# Substitutions in a minibinder against a bacterial DUF3343 domain-containing protein

The target is a bacterial DUF3343 domain-containing protein, or possibly one domain of it: MRYGVIAFDSTHAAIHAEKRLKARCKVSMMPTPRQITASCGISIRFFPDDLGVVREELAALGSSRLYAIYGIADDGSIHPV

The starting minibinder: QSERARWSFRQLRRGFRAHRRARRAARARGDDELEAELEEELRDLERLMREFFPDYADEIEDLFGDDD

Predicted structure:
Amino acid sequence: MRYGVIAFDSTHAAIHAEKRLKARCKVSMMPTPRQITASCGISIRFFPDDLGVVREELAALGSSRLYAIYGIADDGSIHPV
Amino acid sequence: QSERARWSFRQLRRGFRAHRRARRAARARGDDELEAELEEELRDLERLMREFFPDYADEIEDLFGDDD
């Protein structure tokens, strides 16, 4: 996994998640990759080593149906993690 | 693909409008802290729209002039 991507079902969820995560690890906002169809159009990129922190903070936000976590391989393929 | 980008833009535009409605509701009930938070989030969304979807600049400016 070259980097992780978090997709959200609303822009509110995405912005709130970014505010929490940037206090704990290095993240950046990005356009949602083309392959992810159920999304609000913006996503969060994170380093693979921070996956544990990411999972922890997203669980604290509430229901897991509000987001989905993906890994991006070196060839650009996307897979759930 | 351009159809994918247009779909993503429409989703983000829908989210922007929802944020604006929430800010209006917070203002109406006097929730100053929430209103200020939503104002900041709207500024963030404006910046992201311009950064991510520069080909849609005209539609973005129309959106910001639209009073929902």

All structures and binding effects here are computed predictions rather than measurements.

1. The first candidate makes Leu48Ala in helix 2 of the binder. The starting design has no reliable placement on the target, so the leucine's partners are unknown. The variant shows a predicted loss in affinity and is dropped. It cannot be placed either, so contacts offer no explanation, though lost hydrophobic bulk may matter.

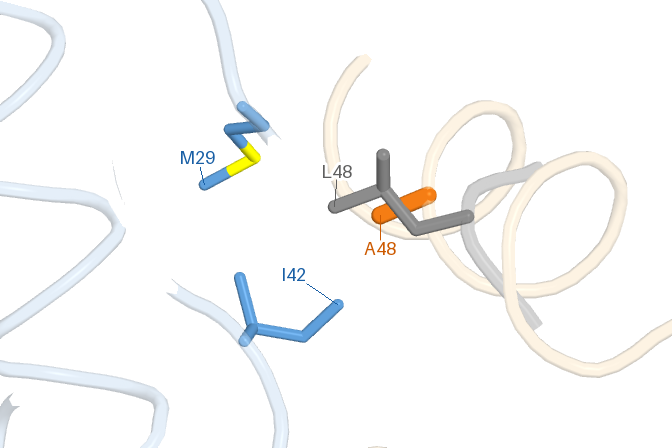
Leu48Ala, with the old side chain in gray, the new one in orange and target Met29 and Ile42 in blue. The close-ups each come from a single predicted structure, whose polar contacts are dashed; the text goes by what most predictions agree on, which may be fewer bonds.

2. Glu40Asp and Phe52Tyr change helix 2 residues whose contacts are likewise unknown. Predicted affinity is roughly retained, and the starting sequence remains the working design. Tyr52 rests against target Ser28 and Met29, in a strand, while Asp40 finds no consistent partner. That packing brings no evident advantage.

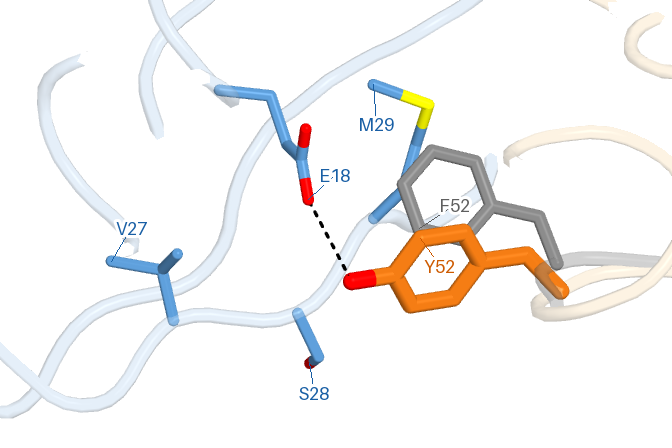
Phe52Tyr with target Glu18, Val27, Ser28 and Met29, the old binder overlaid on the new pose.

3. Leu45Ile and Leu48Asp replace two helix 2 leucines, neither with assignable contacts. The prediction is that the pair weakens binding, so both leucines stay. The binder's position remains uncertain. As with alanine, removing the large nonpolar side chain at 48 may be the cost, but Ile45 could contribute.

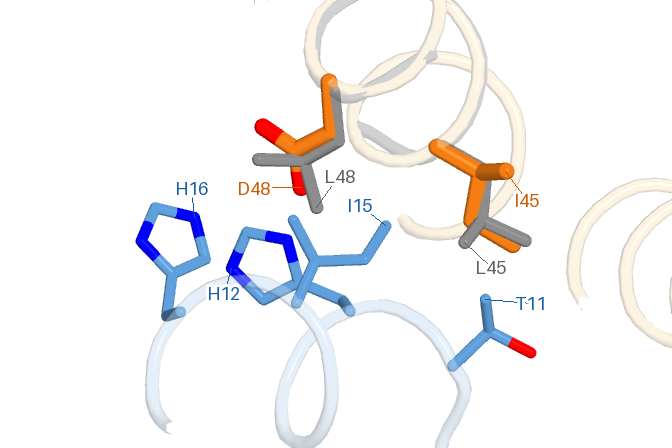
Leu45Ile and Leu48Asp with target Thr11, His12, Ile15 and His16, the old binder overlaid on the new pose.

4. His19Thr in helix 1 comes with Glu37Trp in helix 2, again without known partners for the old residues. Introduced into this binder, they impair modelled binding and are discarded. No dependable complex emerges to show why.

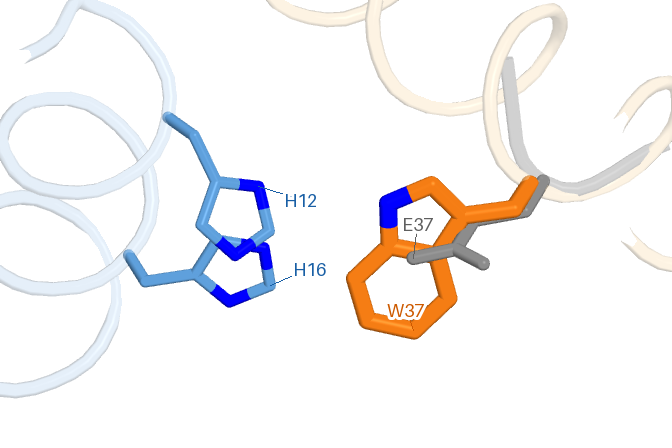
Glu37Trp with target His12 and His16, the old binder overlaid on the new pose.

5. Arg4Asn removes a positive charge from helix 1 and Asp44Glu lengthens an acid in helix 2, both at positions with undefined contacts. Predicted recognition of the target improves, and this becomes the working design. Asn4 lies against target Arg34, while Glu44 sits near the similarly charged target Glu18. Relief of arginine-arginine repulsion is a plausible reason, although neither substitution is tested alone.

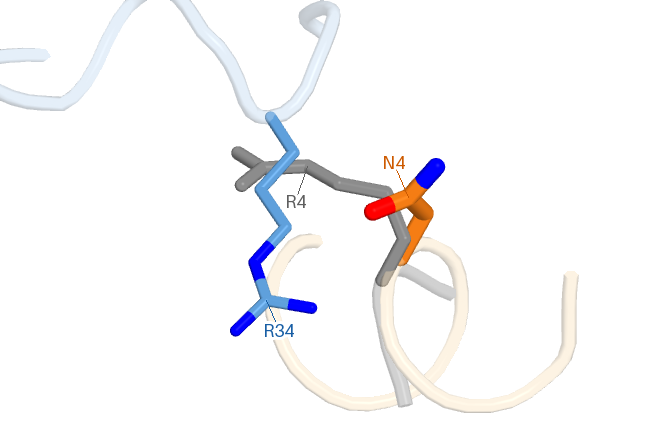
Arg4Asn with target Arg34, the old binder overlaid on the new pose.

6. Next come Gln11Tyr and Leu48Glu. The glutamine, in helix 1, touches target Cys40, and the leucine touches target Met29. The computed result is a large loss in affinity, and neither is kept. The binder no longer has a trustworthy placement. A carboxylate probably suits the methionine surface poorly, which fits the earlier losses at 48, though the bulky tyrosine may also interfere.

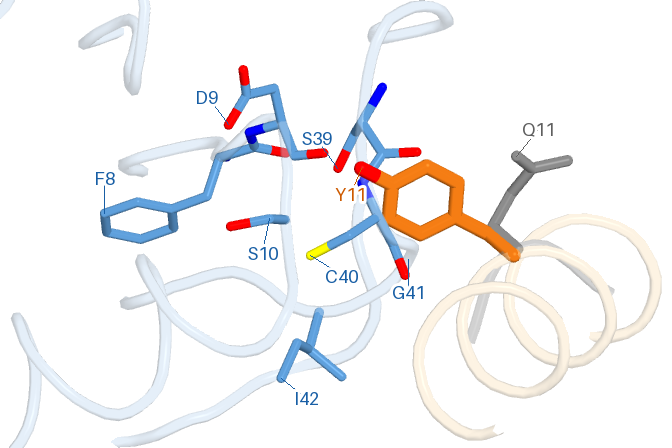
Gln11Tyr overlaid on the earlier pose, with target residues including Ser39, Cys40, Gly41 and Ile42.

7. Trp7Arg and Gln11Leu both alter helix 1, where the tryptophan lies against target Thr32, Arg34 and Thr37 and the glutamine against target Cys40. Predicted affinity falls below that of the working design, which stands. Arg7 only grazes target Ile36, Thr37 and Ala38, while Leu11 keeps the cysteine contact. Binder Asn4 and Ser8 gain contacts, but binder Leu12 loses its backbone hydrogen bond to the backbone of target Cys40. The fit along this loop may suffer from either substitution.

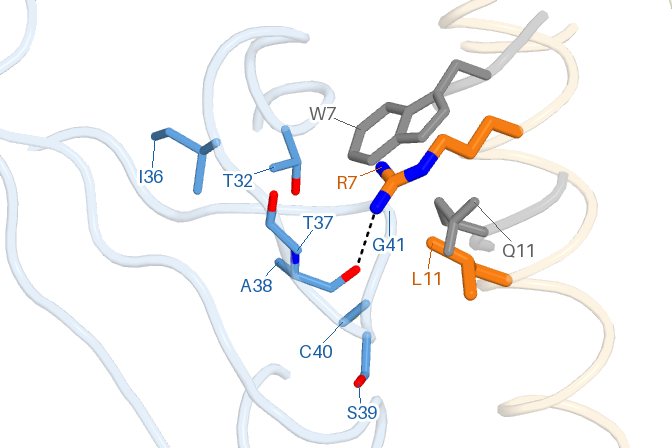
Trp7Arg and Gln11Leu with target Thr32 and the stretch from Ile36 to Gly41.

8. Leu38Ile changes a helix 2 residue that just brushes target His12. The expectation from the model is weaker binding, so leucine stays. Ile38 has no lasting target contact. Despite gains at binder Asn4 and Ser8, binder Leu12 and His19 lose hydrogen bonds to target Cys40 and Thr11, and binder Leu45 leaves target Ile15. Beta-branched isoleucine may alter how the helices sit, letting a peripheral change spread.

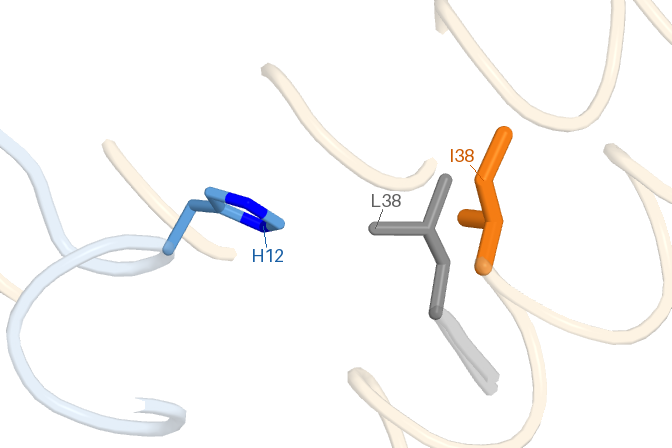
Leu38Ile with target His12.

9. Glu41Asp and Glu44Lys change two acids in helix 2. Glu41 hydrogen-bonds to target His12 and touches target Ile15, while Glu44 neighbors target Glu18. Together they have essentially no effect on predicted binding and are not adopted. Asp41 keeps the isoleucine contact and forms a salt bridge with target Lys19. Lys44 pairs with target Glu18 but approaches target Lys22. That repulsion, plus lost hydrogen bonds at binder Leu12 and His19, may cancel the gains.

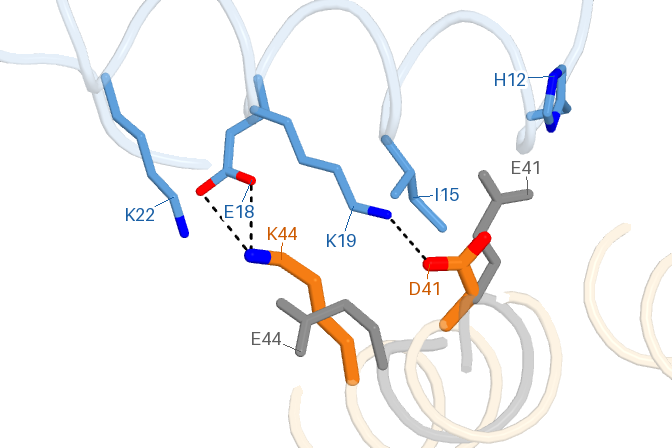
Glu41Asp and Glu44Lys with target His12, Ile15, Glu18, Lys19 and Lys22.

10. Ser8Asn replaces a helix 1 serine that hydrogen-bonds to the backbone of target Thr32. Modelled recognition improves, and Asn8 joins the working design. It keeps that bond and also reaches target Gly41, although binder Trp7 comes away from target Thr32 and Arg34. The longer amide appears well sized to span both parts of the loop.

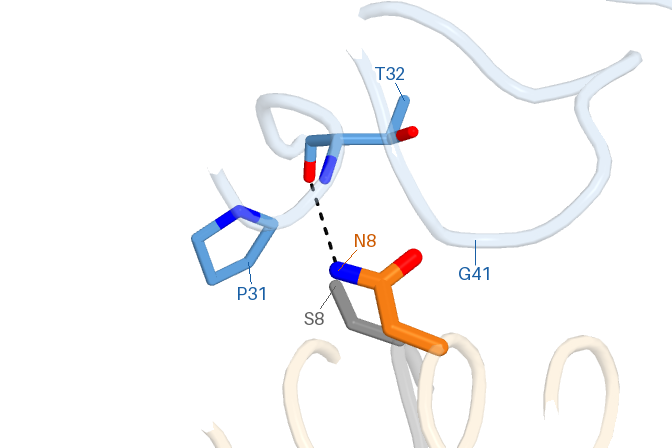
Ser8Asn with target Pro31, Thr32 and Gly41.

11. Trp7Arg returns, this time with Phe52Leu. The tryptophan now lacks a stable partner, while the phenylalanine covers target Met29, Met30, Pro31 and Ile42. The variant shows a large predicted gain in affinity, and both are carried forward. Arg7 hydrogen-bonds to the backbone of target Pro33 and Ile36. Leu52 keeps the methionine and proline contacts, and binder Phe53 now meets target Pro31. Arginine's donors suit exposed carbonyls, and the smaller leucine may let the binder settle, but their contributions cannot be separated. Compared with candidate 7, the arginine's contacts seem to depend on its surroundings.

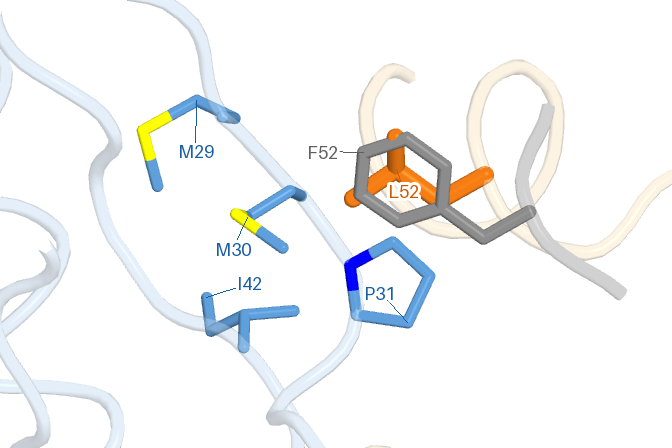
Phe52Leu with target Met29, Met30, Pro31 and Ile42.

12. Asn8Phe replaces the amide spanning target Thr32 and Gly41, and Glu40Trp replaces an acid paired with target Lys19. Computed affinity is greatly diminished, so the working design stands. The binder shifts, putting Phe8 on target Met29, Met30, Pro31 and Ile42, and Trp40 on target Ile15, His16 and Lys19. Binder Asn4 and Arg7 lose their bonds to target Thr32 and Pro33, and that arginine nears target Arg34. Aromatic packing apparently cannot repay the lost polar anchoring.

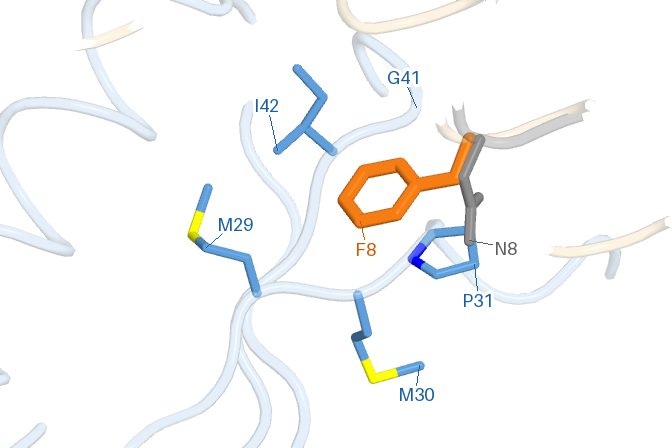
Asn8Phe with target Met29, Met30, Pro31, Gly41 and Ile42, the old binder overlaid on the new pose.

13. Asn8Asp alters the same amide, while Gly15Tyr enlarges a helix 1 residue in faint contact with target Thr11. The pair is expected to weaken binding sharply and is rejected. The binder docks differently, with Asp8 hydrogen-bonded to target Thr11. Tyr15 lies across target Ile15, Glu18, Lys19 and Met29, bonding to target Glu18 and Lys22. Aspartate cannot donate to a backbone carbonyl, and tyrosine may not fit where glycine did, so either could displace the binder.

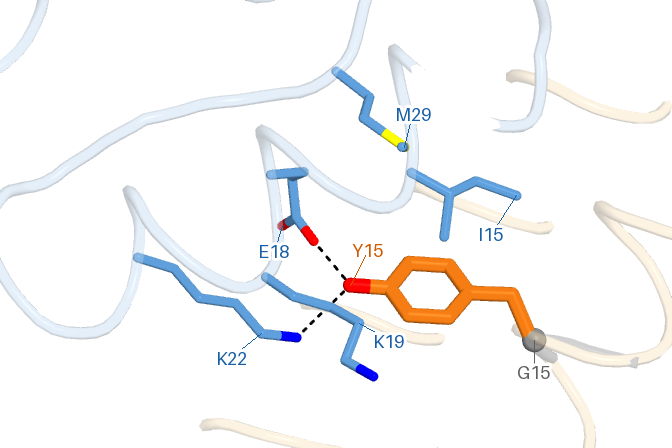
Gly15Tyr with target Ile15, Glu18, Lys19, Lys22 and Met29, the old binder overlaid on the new pose.

14. Asn8Asp, at the contact with target Thr32 and Gly41, now accompanies Arg47Leu, where a helix 2 arginine pairs with target Glu18 near target Lys22. These severely impair predicted binding and are dropped. Asp8 merely skims target Pro31, and Leu47 has no regular partner. Binder Gln11 gains loop contacts, but binder Asn4 and Arg7 lose their bonds to the target backbone. The missing amide donor and salt bridge could both contribute.

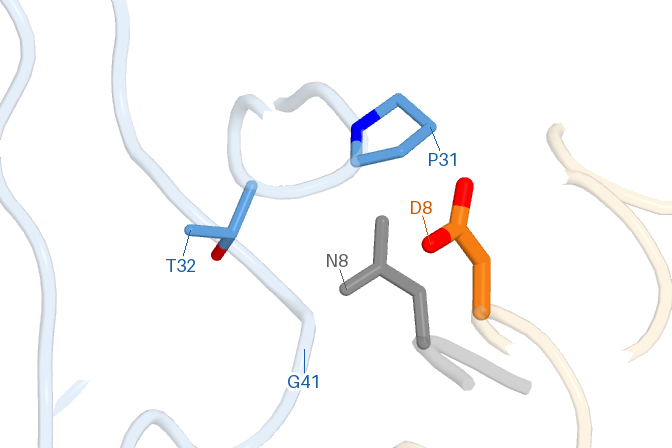
Asn8Asp with target Pro31, Thr32 and Gly41.

15. Gln11Tyr is paired with Leu45Trp. The glutamine touches target Cys40, and the leucine touches target Thr11 and Ile15. Modelled recognition is far poorer than in the working design, which is kept. In a different docking arrangement, Tyr11 meets target Ile15, Glu18, Lys19 and Met29, hydrogen-bonding to the glutamate, while Trp45 meets target Met29, Pro31 and Ile42. One or both rings are probably too large for the previous fit.

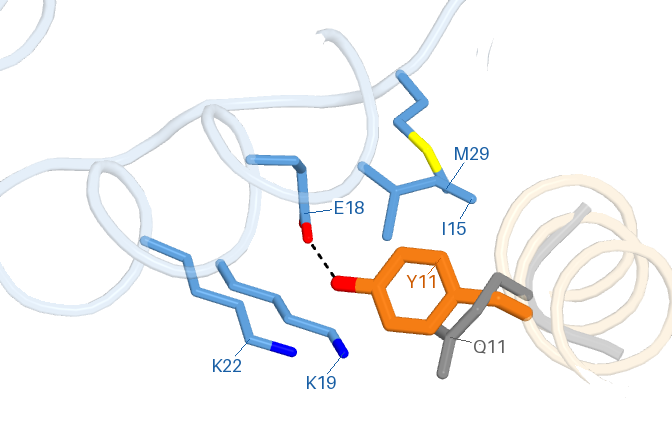
Gln11Tyr with target Ile15, Glu18, Lys19, Lys22 and Met29, the old binder overlaid on the new pose.

16. Arg7Tyr and Asn8Met replace residues bonded to the target backbone, the former at Pro33 and Ile36 and the latter at Thr32. The variant shows a large computed loss in affinity and is set aside. Tyr7 bonds to the backbone of target Thr37 instead. Met8 still touches target Thr32 and Gly41 but makes no hydrogen bond. Binder Asn4 also loses its bond, and binder Phe53 leaves target Pro31. Simply filling the space beside this loop seems insufficient.

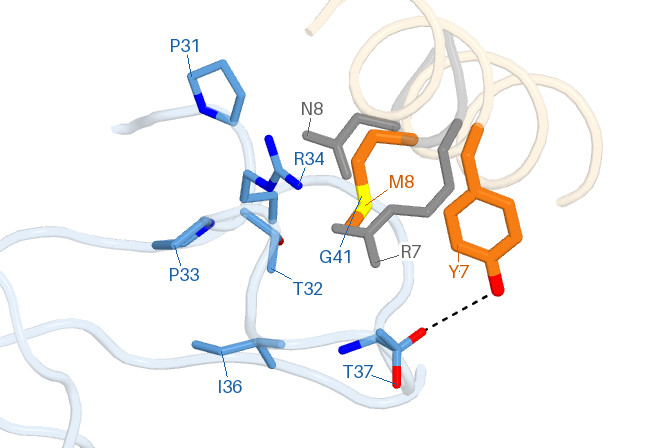
Arg7Tyr and Asn8Met with target residues including Thr32, Pro33, Ile36, Thr37 and Gly41.

17. His19Tyr comes with Glu41Asp. The histidine touches target Thr11 and His12, bonding to the threonine, while the glutamate touches target Ile15 and bonds to target His16. Predicted affinity improves, and both enter the working design. Tyr19 rests on target His12. Asp41 keeps the glutamate's contacts, packs against target His16 and adds a salt bridge to target Lys19. Binder Gln11 gains bonds to the backbone of target Ala38 and Gly41, although binder Leu12 loses its bond to target Cys40 and binder Leu45 leaves target Ile15. The salt bridge and loop bonds may explain the gain, but neither substitution is isolated.

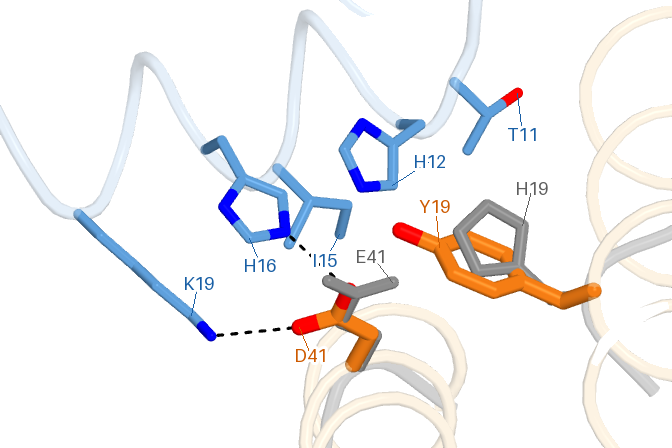
His19Tyr and Glu41Asp with target Thr11, His12, Ile15, His16 and Lys19.

18. Glu37His changes a residue lightly touching target His12 and His16, and Arg47Lys changes the salt-bridge partner of target Glu18. The prediction is much weaker binding, so neither is kept. The variant cannot be placed reliably, leaving the cause unclear. Lysine preserves the charge but may lack arginine's reach and bonding geometry, and His37 could equally be responsible.

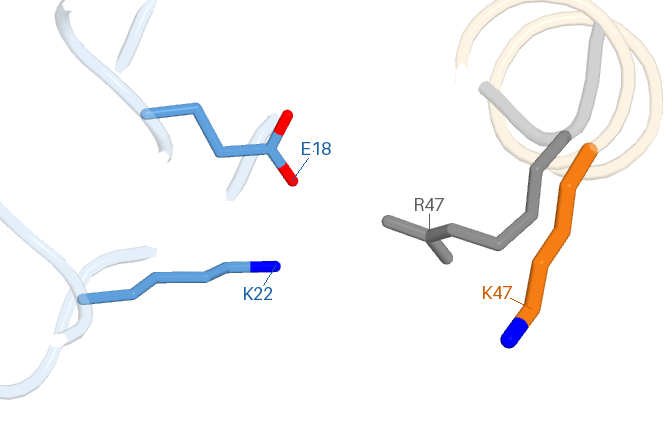
Arg47Lys overlaid on the earlier pose, with target Glu18 and Lys22.

The best design overall is candidate 17, carrying Arg4Asn, Trp7Arg, Ser8Asn, His19Tyr, Glu41Asp, Asp44Glu and Phe52Leu. It has a confidently modelled interface and is predicted to bind far better than the start.

Its sequence: QSENARRNFRQLRRGFRAYRRARRAARARGDDELEAELEEDLRELERLMRELFPDYADEIEDLFGDDD

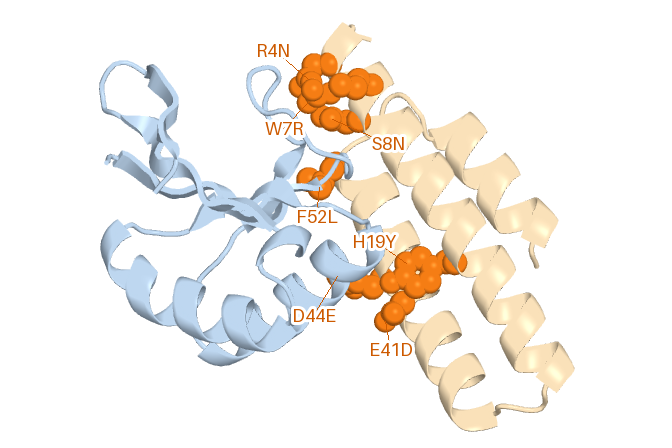
The final complex, with the target pale blue, the binder pale orange and side chains that differ from the start as orange spheres.

Against the target loop from Thr32 to Gly41, the predictions favor side chains that hydrogen-bond to backbone: binder Asn4, Arg7, Asn8 and Gln11, with Leu12 packing alongside. Asn8 has the clearest support, since it improves the design on its own.

On the target surface formed by Met29, Met30, Pro31 and Ile42, they favor nonpolar residues: binder Leu48, Leu52 and Phe53. Along the target helix, they favor binder Tyr19 against target His12, binder Leu45 against target Thr11, and salt bridges from binder Asp41 and Arg47 to target Lys19 and Glu18, respectively. Binder Glu44 packs here too, despite the nearby like charge.

They disfavor alanine or acids at binder position 48 and isoleucine at 38. Candidates with acidic or hydrophobic residues at 8, large rings at 11, 15 or 45, or replacements at 37 or 47 also fare poorly, though that evidence comes entirely from paired substitutions.